# An antibody Fv against a Cro/CI family transcriptional regulator

The binder covers a mostly helical surface on a Cro/CI family transcriptional regulator from Bacillota. Hydrophobic side chains lie there among charged and polar ones, and adjoining loops expose backbone groups. All structures and binding outcomes here are computational estimates, and none has been measured.

Target sequence: MRKKKKSSFESSIHVYRAMARMTQQDLANRVGVSRQTIIQLERNKYNPSLLLAHDIANVFGVTIDDVFTFKETLNDDVEQEA

Starting Fv: VH: QVQLQESGPGLVKPSETLSLTCTVSGGSIALGVFYWGWIRQPPGKGLEWIGSINARGSTNYNPSLKSRVTISVDTSKNQFSLKMNSMTAADTAVYYCARLQTIVRSLGGYSRSYYVDYWGQGTLVTVSS VL: QSALTQPPSVSGAPGQRVAISCTGSSALIGPKGAIHWYQQLPRTAPKLLIYGSSFRPSGVPDRFSGSQSGTSASLVITGLQPEDEADYFCQSYDDSLGPIVFGTGTKVTVL

Predicted starting complex, target first:
């Protein structure tokens, strides 16, 4: 099976929230989403819109790349090139 | 918890420069997640925003004061400072340092706002000969 | 002109409901605006009471509530207590003006 490359990301929201001593509900209030949305983002279970990612980064005064680390992973169902 | 403490002279002569420092404890300016501001209140009167700064040196000033105000930050000392030139009796006030929090909402129409979650105790500055 | 206007004073007996209005231009209090509220007890620094028009930070009693409708915002105190006697300020931000703007202030007196 050859793995195909795909893009993913990991969130550092919990790190920035801890630095700011901000609750998940408070961040949710400030970017206009539910607390559950913030929970899912911190668990890497939710793909935010670009606008939501921008708003979160701006609440912390940093860039999207500071909060979200993008990386490539391999799909299990494909073969690799030689 | 985060605490903010103003320090500086309580008496300034007319035409001279006010210099105040705010020392932050229980939190870090260097983390860069907040704006840090100065607000003043003449005795018995309302509140007036002076300006703010973040850890990277980005400032925002009240336009009515901008020509004579400089705010600076020293992340290594966990301090930020206010200089205000050409002081007059009208500048007599309690001066507060403050930590600012940000609201940004892009969905449903862009909006941005700021509010103060921690205030310093305030320091009275009197301008008198 | 673009200031946020509040009534100079309101009063109520203990246990009563009082409301404080905050009005201004649509640039300061529009559908997109957020109004924040501060309590200033005598001879003390202000303290955050409400942010984002209606959210209470931890530690603020639920008898304080905020709302916004049109170009007006309101802070309501229910079950008025003697310790609520203070000055109350609303505050907004206008991106086009660049400054944080405080309201004119309201003294709440408990009778």
């Amino acid at each position: 099976m050859r793995k195909k490359k795909k893009s993913s990301f990991e969130s550092s929201i919990h790190v920035y929230r801890a630095m700011a001593r901000m609750t998940q509900q408070d961040l949710a209030n400030r970017v206009g989403v539910s607390r559950q949305t913030i929970i899912q983002l911190e668990r890497n279970k939710y793909n935010p819109s670009l606008l939501l990612a921008h708003d979160i980064a701006n609440v912390f005064g940093v860039t999207i790349d500071d909060v979200f680390t993008f990386k490539e992973t391999l799909n299990d169902d494909v073969e690799q090139e030689a | 918890q985060v605490q903010l403490q103003e320090s500086g002279p309580g008496l300034v002569k007319p035409s001279e420069t006010l210099s105040l420092t705010c020392t932050v404890s229980g939190g870090s300016i260097a983390l860069g997640v907040f704006y840090w501001g100065w607000i003043r209140q003449p005795p018995g009167k309302g509140l007036e925003w002076i300006g703010s700064i973040n850890a990277r040196g980005s400032t925002n000033y009240n336009p009515s004061l901008k020509s004579r105000v400089t705010i600076s930050v020293d992340t290594s000392k966990n301090q930020f400072s206010l200089k205000m030139n050409s002081m007059t009796a009208a500048d007599t006030a309690v001066y507060y340092c403050a930590r600012l929090q940000t609201i940004v909402r892009s969905l449903g129409g862009y909006s941005r706002s700021y509010y103060v979650d921690y205030w310093g105790q305030g320091t009275l500055v009197t301008v008198s000969s | 002109q673009s200031a946020l206007t509040q009534p100079p004073s309101v009063s109520g007996a203990p246990g009563q409901r009082v409301a404080i209005s905050c009005t201004g231009s649509s640039a300061l209090i529009g559908p997109k605006g957020a109004i924040h509220w501060y309590q200033q007890l005598p001879r003390t620094a202000p303290k955050l009471l409400i942010y984002g028009s209606s959210f209470r930070p931890s530690g603020v009693p639920d008898r304080f509530s905020g709302s916004q409708s049109g170009t007006s915002a309101s802070l309501v105190i229910t079950g008025l207590q003697p310790e609520d006697e203070a000055d109350y300020f609303c505050q907004s931000y206008d991106d086009s003006l660049g400054p944080i703007v405080f309201g004119t202030g309201t003294k709440v007196t408990v009778l």

Numbering is sequential along each chain and follows no antibody scheme. Initially, CDR-H1 lies against target Met19, Ala20, Arg21 and Phe60, and CDR-H2 reaches target Gly61. CDR-H3 spans the target stretches from Asn29 to Gly32 and from Leu51 to Val59, while the light chain meets target Asp26 and Asn29.

Each mutant is built on the current lead, the best design so far, and its substitutions carry forward only if it takes over that role.

## Around target Arg30 and Phe60

The first mutant is heavy-chain Q101N + light-chain F55Y. In the starting design, Gln101 hydrogen-bonds to and rests against target Arg30, and Phe55 lies on target Asn29. Introduced into the binder, the pair lowers predicted affinity. No reliable bound arrangement emerges, so contacts cannot explain the loss.

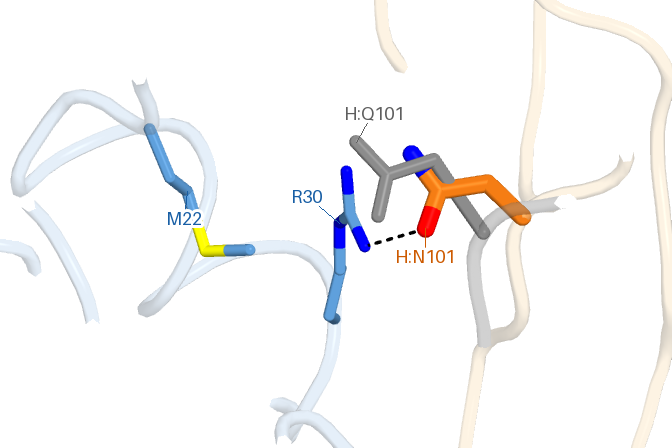
Heavy-chain Q101N beside target Met22 and Arg30, with the old side chain gray, the new one orange and target residues blue. These views use one predicted model apiece and draw its polar contacts as dashes; the description keeps to bonds found in a majority of the models.

Heavy-chain L31V + G32P alters CDR-H1, where Leu31 contacts target Met19 and Gly32 only grazes target Phe60 and Gly61. Modelled binding moves sharply upward, and this mutant becomes the current lead. Val31 keeps the Met19 contact, Pro32 settles against target Val62, and heavy-chain Val33 gains a backbone-to-backbone hydrogen bond with target Phe60, although heavy-chain Thr102 loosens from target Val59. Replacing flexible glycine with proline may hold the loop in a shape suited to that bond, but the two substitutions are not tested separately.

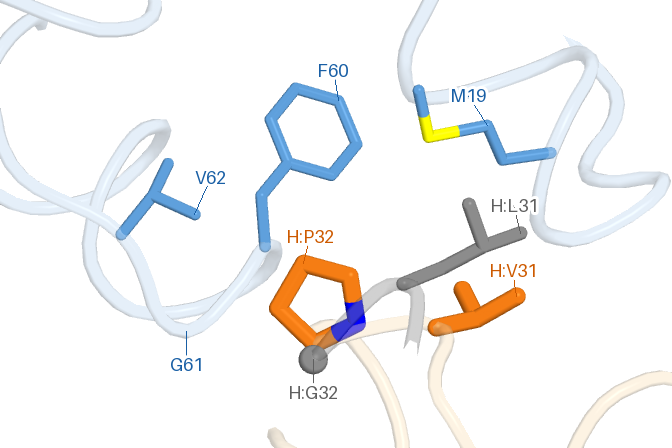
Heavy-chain L31V + G32P with target Met19, Phe60, Gly61 and Val62.

In heavy-chain Y35T + T102V, the outgoing Tyr35 has no stable target contact, and Thr102 in CDR-H3 brushes target Arg30, Asn58 and Val59. With these substitutions, interaction is predicted to be favored, and both carry forward. Val102 packs against target Val59 and hydrogen-bonds through its backbone to target Arg30, while Thr35 makes no lasting contact. Valine resembles threonine in shape but lacks the hydroxyl, which plausibly suits a nonpolar neighbor.

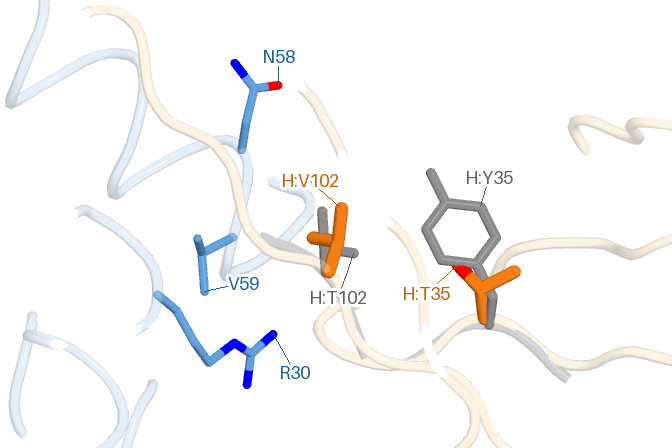
Heavy-chain Y35T + T102V with target Arg30, Asn58 and Val59.

## The target's Asp26 and Asp55 helices

Heavy-chain S106K + Y110P is combined with light-chain Y51L. Ser106 sits against target Leu51 and hydrogen-bonds to target Asp55 through both side chain and backbone, and Tyr110 skims target His54. Tyr51, a framework residue, hydrogen-bonds to target Asp26 and Asn29. Relative to the current lead, the mutant seems to strongly disfavor complex formation in the model. Its placement is uncertain, but losing hydrogen-bonding side chains at two sites could account for the result.

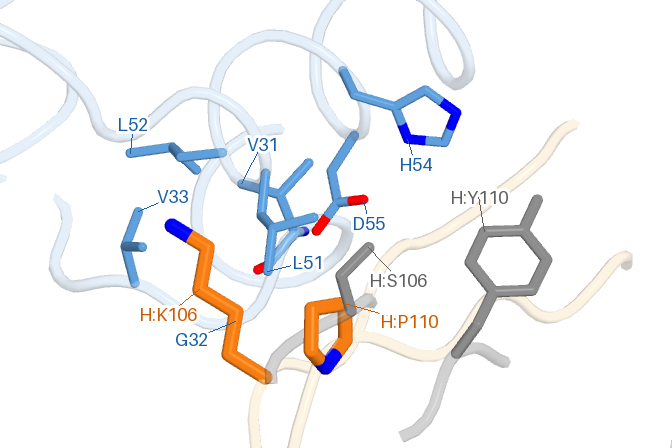
Heavy-chain S106K + Y110P laid onto the current lead's pose, near target Leu51, His54 and Asp55.

Heavy-chain F34L + I103H comes with light-chain Y51R. Phe34 covers target Ala20, Ile103 leans on target Arg30, and Tyr51 bonds to target Asp26 and Asn29. Computed against the current lead, the outcome is strongly negative for binding. The model settles on no dependable complex. One possibility is that the smaller leucine covers Ala20 poorly, and another is that arginine is unwelcome near the positive Arg30.

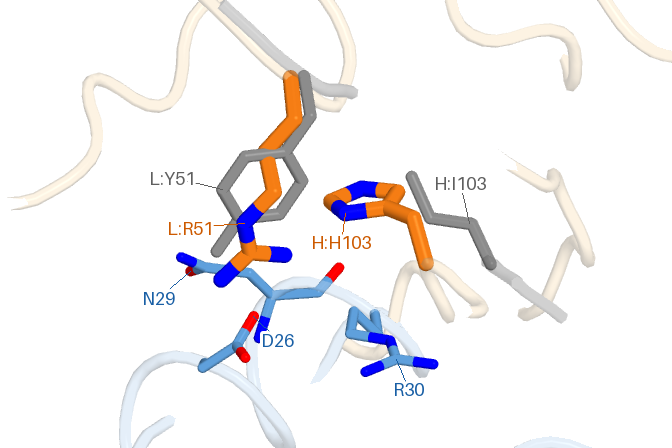
Light-chain Y51R + heavy-chain I103H laid onto the current lead's pose, with target Asp26, Asn29 and Arg30.

## The edge at target Met19 and Gly61

Heavy-chain V31L, made with light-chain G33D + S53N, restores leucine where Val31 touches target Met19. Neither light-chain residue has a steady contact. The prediction classifies this mutant as affinity-enhancing, and it becomes the current lead. Leu31 still meets Met19, and the new light-chain residues remain unengaged. In the heavy chain, Pro32 adds packing against target Gly61 and Arg112 gains a hydrogen bond to target Asn58, while Arg105 loses its bond to the backbone of target Asn29. The fit may shift subtly, but the contacts do not show which substitution is responsible.

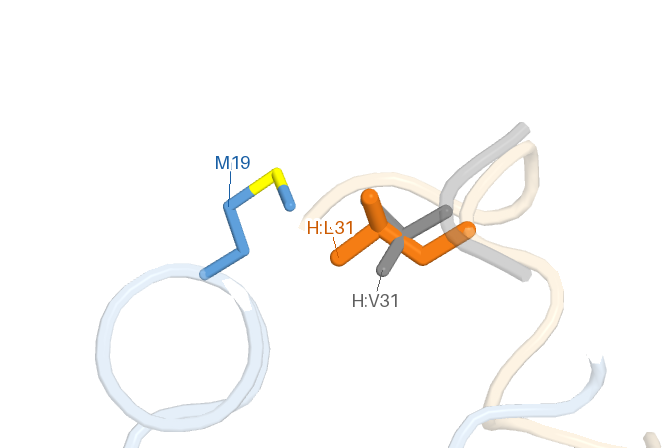
Heavy-chain V31L beside target Met19.

Heavy-chain R56K + Q101R replaces Arg56, which hydrogen-bonds to the backbone of target Gly61, and Gln101, a partner of target Arg30. Together they give a severely compromised predicted affinity. No trustworthy pose results. Lysine may fail to reproduce the backbone bond, and Arg101 would put like charges side by side.

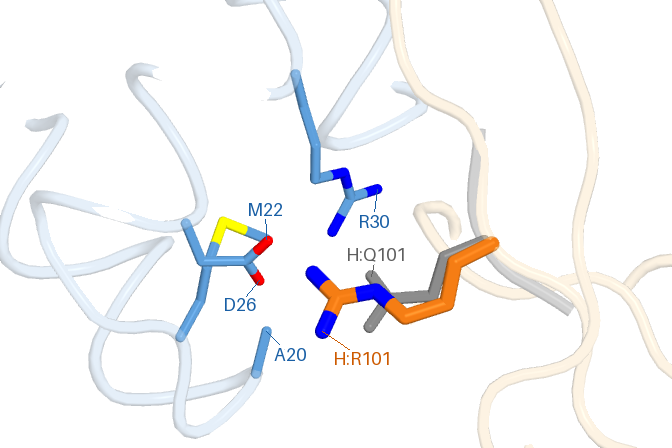
Heavy-chain Q101R laid onto the current lead's pose, among target Ala20, Met22, Asp26 and Arg30.

## Along CDR-H3

Heavy-chain V104R + R105H changes the middle of the loop. Val104 pairs its backbone with that of target Arg30 and nestles against target Asp55, Asn58 and Val59, while Arg105 lies over target Val31 and Gly32. Per the model, binding moves steeply downward. His105 keeps both neighbors, whereas Arg104 retains only the backbone bond. This suggests that the site fits a compact side chain better than a long, charged one.

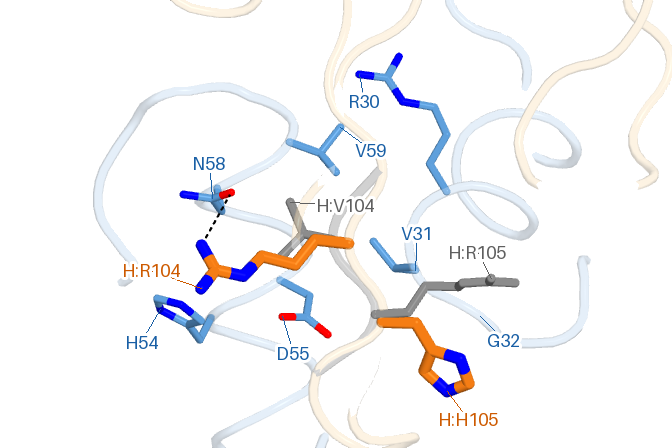
Heavy-chain V104R + R105H with target Arg30, Val31, Gly32, Asp55, Asn58 and Val59.

Heavy-chain I103V + L107D affects Ile103, which rests on target Arg30, and Leu107, now in marginal contact with target Leu51 and Asp55. Interaction is expected to be disfavored in this mutant. Val103 still reaches Arg30, and Asp107 just brushes Asp55. Repulsion between the two carboxylates is a plausible cost, as is the smaller surface of valine.

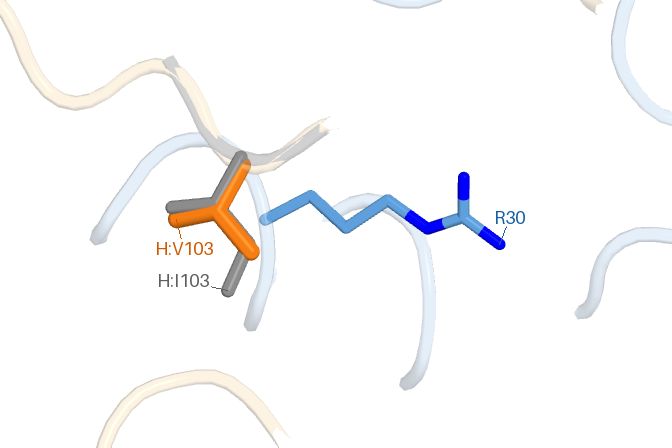
Heavy-chain I103V beside target Arg30.

Heavy-chain S106N + light-chain Y51T exchanges the serine bonded to target Asp55 and the tyrosine bonded to target Asp26 and Asn29. Compared with the current lead, the pair appears to make the modelled complex far less favorable. The binding geometry is unresolved. Both replacements are polar, so size and reach probably matter at one or both sites.

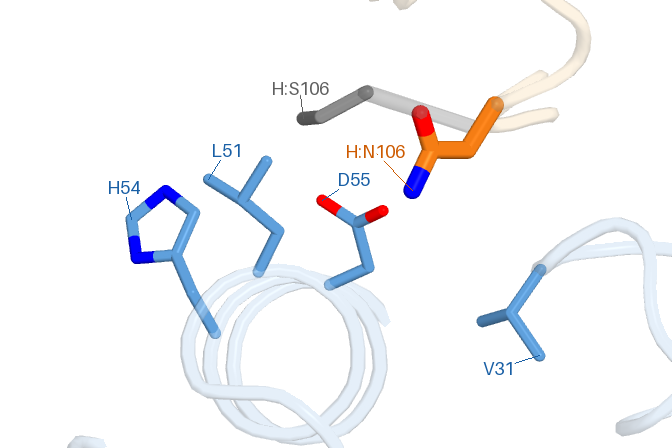
Heavy-chain S106N with target Val31, Leu51, His54 and Asp55.

In heavy-chain R56G + Y115K, the original Arg56 bonds to the backbone of target Gly61, and Tyr115 lightly touches target Asp26 and Arg30. The computed outcome is heavily negative for binding, with no convincing placement of the Fv. Glycine cannot supply arginine's side-chain bond, and Lys115 may be repelled by Arg30.

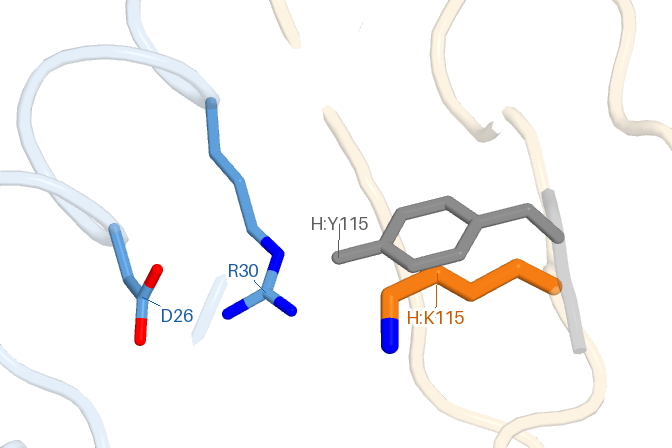
Heavy-chain Y115K near target Asp26 and Arg30.

Heavy-chain Q101G + light-chain G98A removes the glutamine side chain bonded to target Arg30 and alters a CDR-L3 position with no stable contact. The mutant is classed as roughly affinity-neutral in the prediction, and the current lead stays. Gly101 scarcely reaches Arg30, Ala98 makes no steady contact, and heavy-chain Val102 loses its packing against target Val59. The glutamine's hydrogen bond therefore looks dispensable, unless Ala98 compensates indirectly.

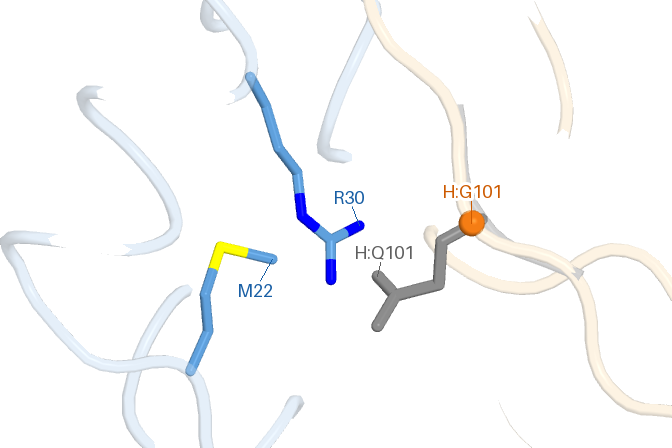
Heavy-chain Q101G beside target Met22 and Arg30.

## CDR-H1 over target Ala20

Heavy-chain L31I + F34T changes the residues lying on target Met19 and Ala20, respectively. Placed in the binder, these substitutions give a much weaker predicted affinity. Ile31 holds its contact, but Thr34 has no steady partner and heavy-chain Pro32 no longer packs against target Gly61. Threonine is probably too short to replace the ring.

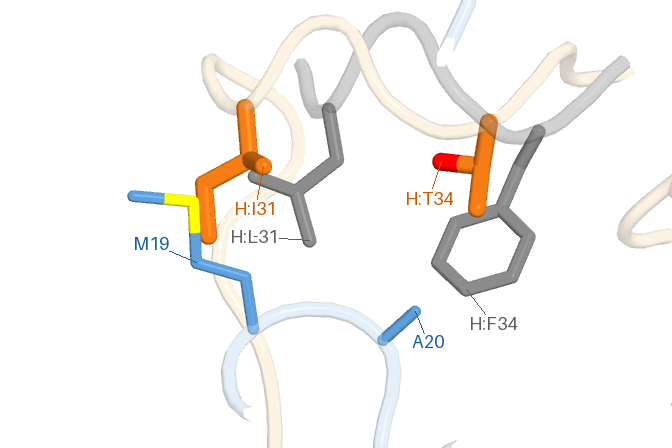
Heavy-chain L31I + F34T with target Met19 and Ala20.

Heavy-chain P32I + F34W replaces the proline against target Gly61 and Val62 and the phenylalanine over target Ala20. Modelled binding falls far below that of the current lead. Trp34 still covers Ala20, but Ile32 keeps only Gly61, and heavy-chain Val33 loses its backbone bond to target Phe60. That bond arrives and leaves with proline, which supports a loop-shaping role, though tryptophan's bulk may also contribute.

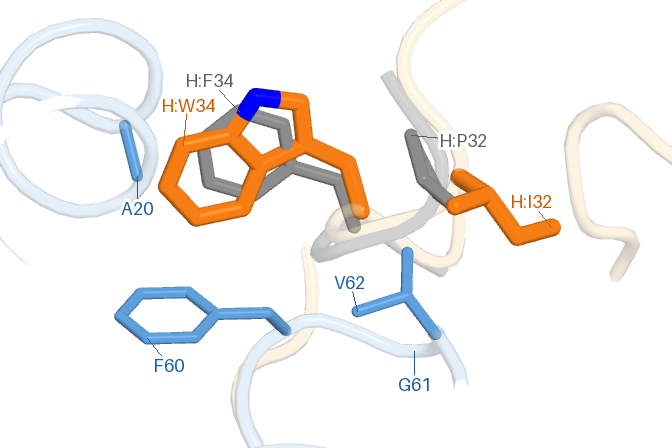
Heavy-chain P32I + F34W with target Ala20, Phe60, Gly61 and Val62.

## From target Asp55 across to Asn29 and Arg30

Heavy-chain V102D + S106E puts acids in place of the valine on target Val59 and the serine at target Leu51 and Asp55. Under this change, interaction is predicted to be strongly disfavored. The complex cannot be placed with confidence. A charge against Val59 and a carboxylate beside Asp55 are both likely penalties.

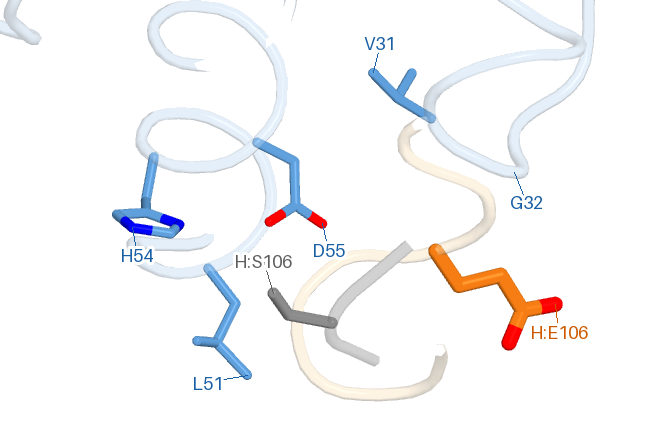
Heavy-chain S106E laid onto the current lead's pose, near target Leu51, His54 and Asp55.

Light-chain Y51V + F55W alters two rings that rest on target Asn29, with Tyr51 also hydrogen-bonding to it and to target Asp26. Relative to the current lead, the pair seems to disfavor the computed complex. Val51 has no steady contact, while Trp55 spreads across target Asp26, Asn29 and Arg30. In the heavy chain, Arg105 regains its bond to target Asn29 and Leu107 meets target Leu52, but Val104 loses target Val59 and Arg112 its bond to target Asn58. The added packing apparently does not repay the losses.

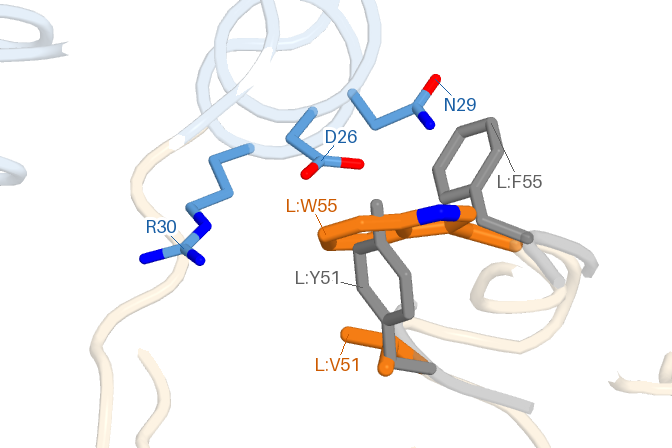
Light-chain Y51V + F55W with target Asp26, Asn29 and Arg30.

Heavy-chain S106Y + R112T swaps the hydrogen-bond partners of target Asp55 and Asn58, respectively. The calculated result is sharply negative for binding. Thr112 still bonds to Asn58, but Tyr106 merely grazes target Gly32 and Asp55, and heavy-chain Arg105 loses its packing against Gly32. The ring is probably too large for the serine's niche.

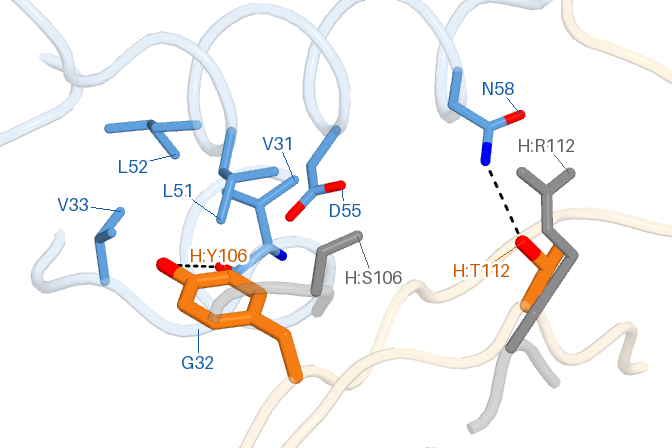
Heavy-chain S106Y + R112T with target Gly32, Leu51, Asp55 and Asn58.

Heavy-chain L31F + Q101L + I103F changes the leucine on target Met19 and two residues against target Arg30. Introduced together, they greatly reduce predicted affinity. All three positions keep their packing partners, but the hydrogen bond to Arg30 disappears and heavy-chain Pro32 loses its packing against target Gly61. Since Gly101 is tolerated without that bond, awkward accommodation of the new hydrophobic side chains seems the likelier cause.

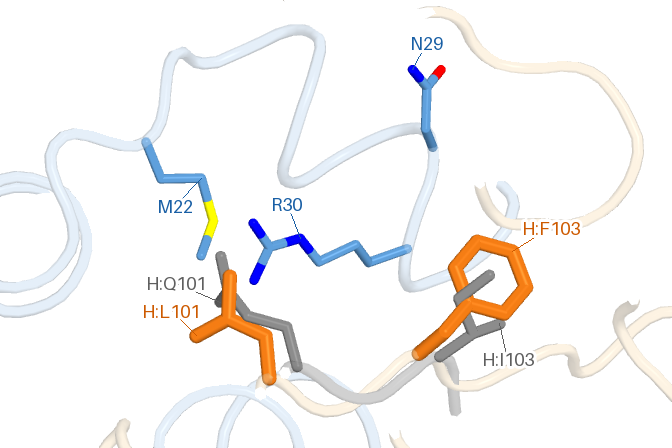
Heavy-chain Q101L + I103F with target Met22, Asn29 and Arg30.

## The whole interface

The best design is the lead established by heavy-chain V31L with light-chain G33D + S53N, and its predicted binding is far better than the start's. Because position 31 returns to leucine, its net changes are heavy-chain G32P + Y35T + T102V and light-chain G33D + S53N.

Final Fv: VH: QVQLQESGPGLVKPSETLSLTCTVSGGSIALPVFTWGWIRQPPGKGLEWIGSINARGSTNYNPSLKSRVTISVDTSKNQFSLKMNSMTAADTAVYYCARLQVIVRSLGGYSRSYYVDYWGQGTLVTVSS VL: QSALTQPPSVSGAPGQRVAISCTGSSALIGPKDAIHWYQQLPRTAPKLLIYGNSFRPSGVPDRFSGSQSGTSASLVITGLQPEDEADYFCQSYDDSLGPIVFGTGTKVTVL

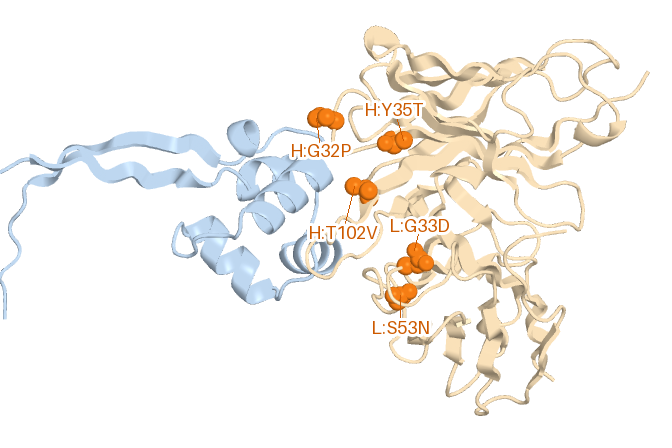
The final complex, with the target pale blue, the binder pale orange and side chains that differ from the start as orange spheres.

The predictions favor a hydrophobic CDR-H1, with heavy-chain Leu31 on target Met19, Phe34 on target Ala20, and Pro32 against target Gly61 and Val62, next to the backbone bond from Val33 to target Phe60. In CDR-H3 they favor branched aliphatic residues at heavy-chain 102 to 104, between target Arg30 and Val59, and the small hydroxyl side chain of Ser106 at target Asp55. They also favor keeping heavy-chain Arg56 for the backbone of target Gly61 and light-chain Tyr51 for target Asp26 and Asn29. The hydrogen bond from heavy-chain Gln101 appears less important.

Because substitutions come in groups, these preferences are inferences. The modelled results argue against positive charge beside target Arg30, acids beside target Asp55, larger side chains at heavy-chain 104 and 106, and giving up the aromatic rings of heavy-chain Phe34 and light-chain Tyr51.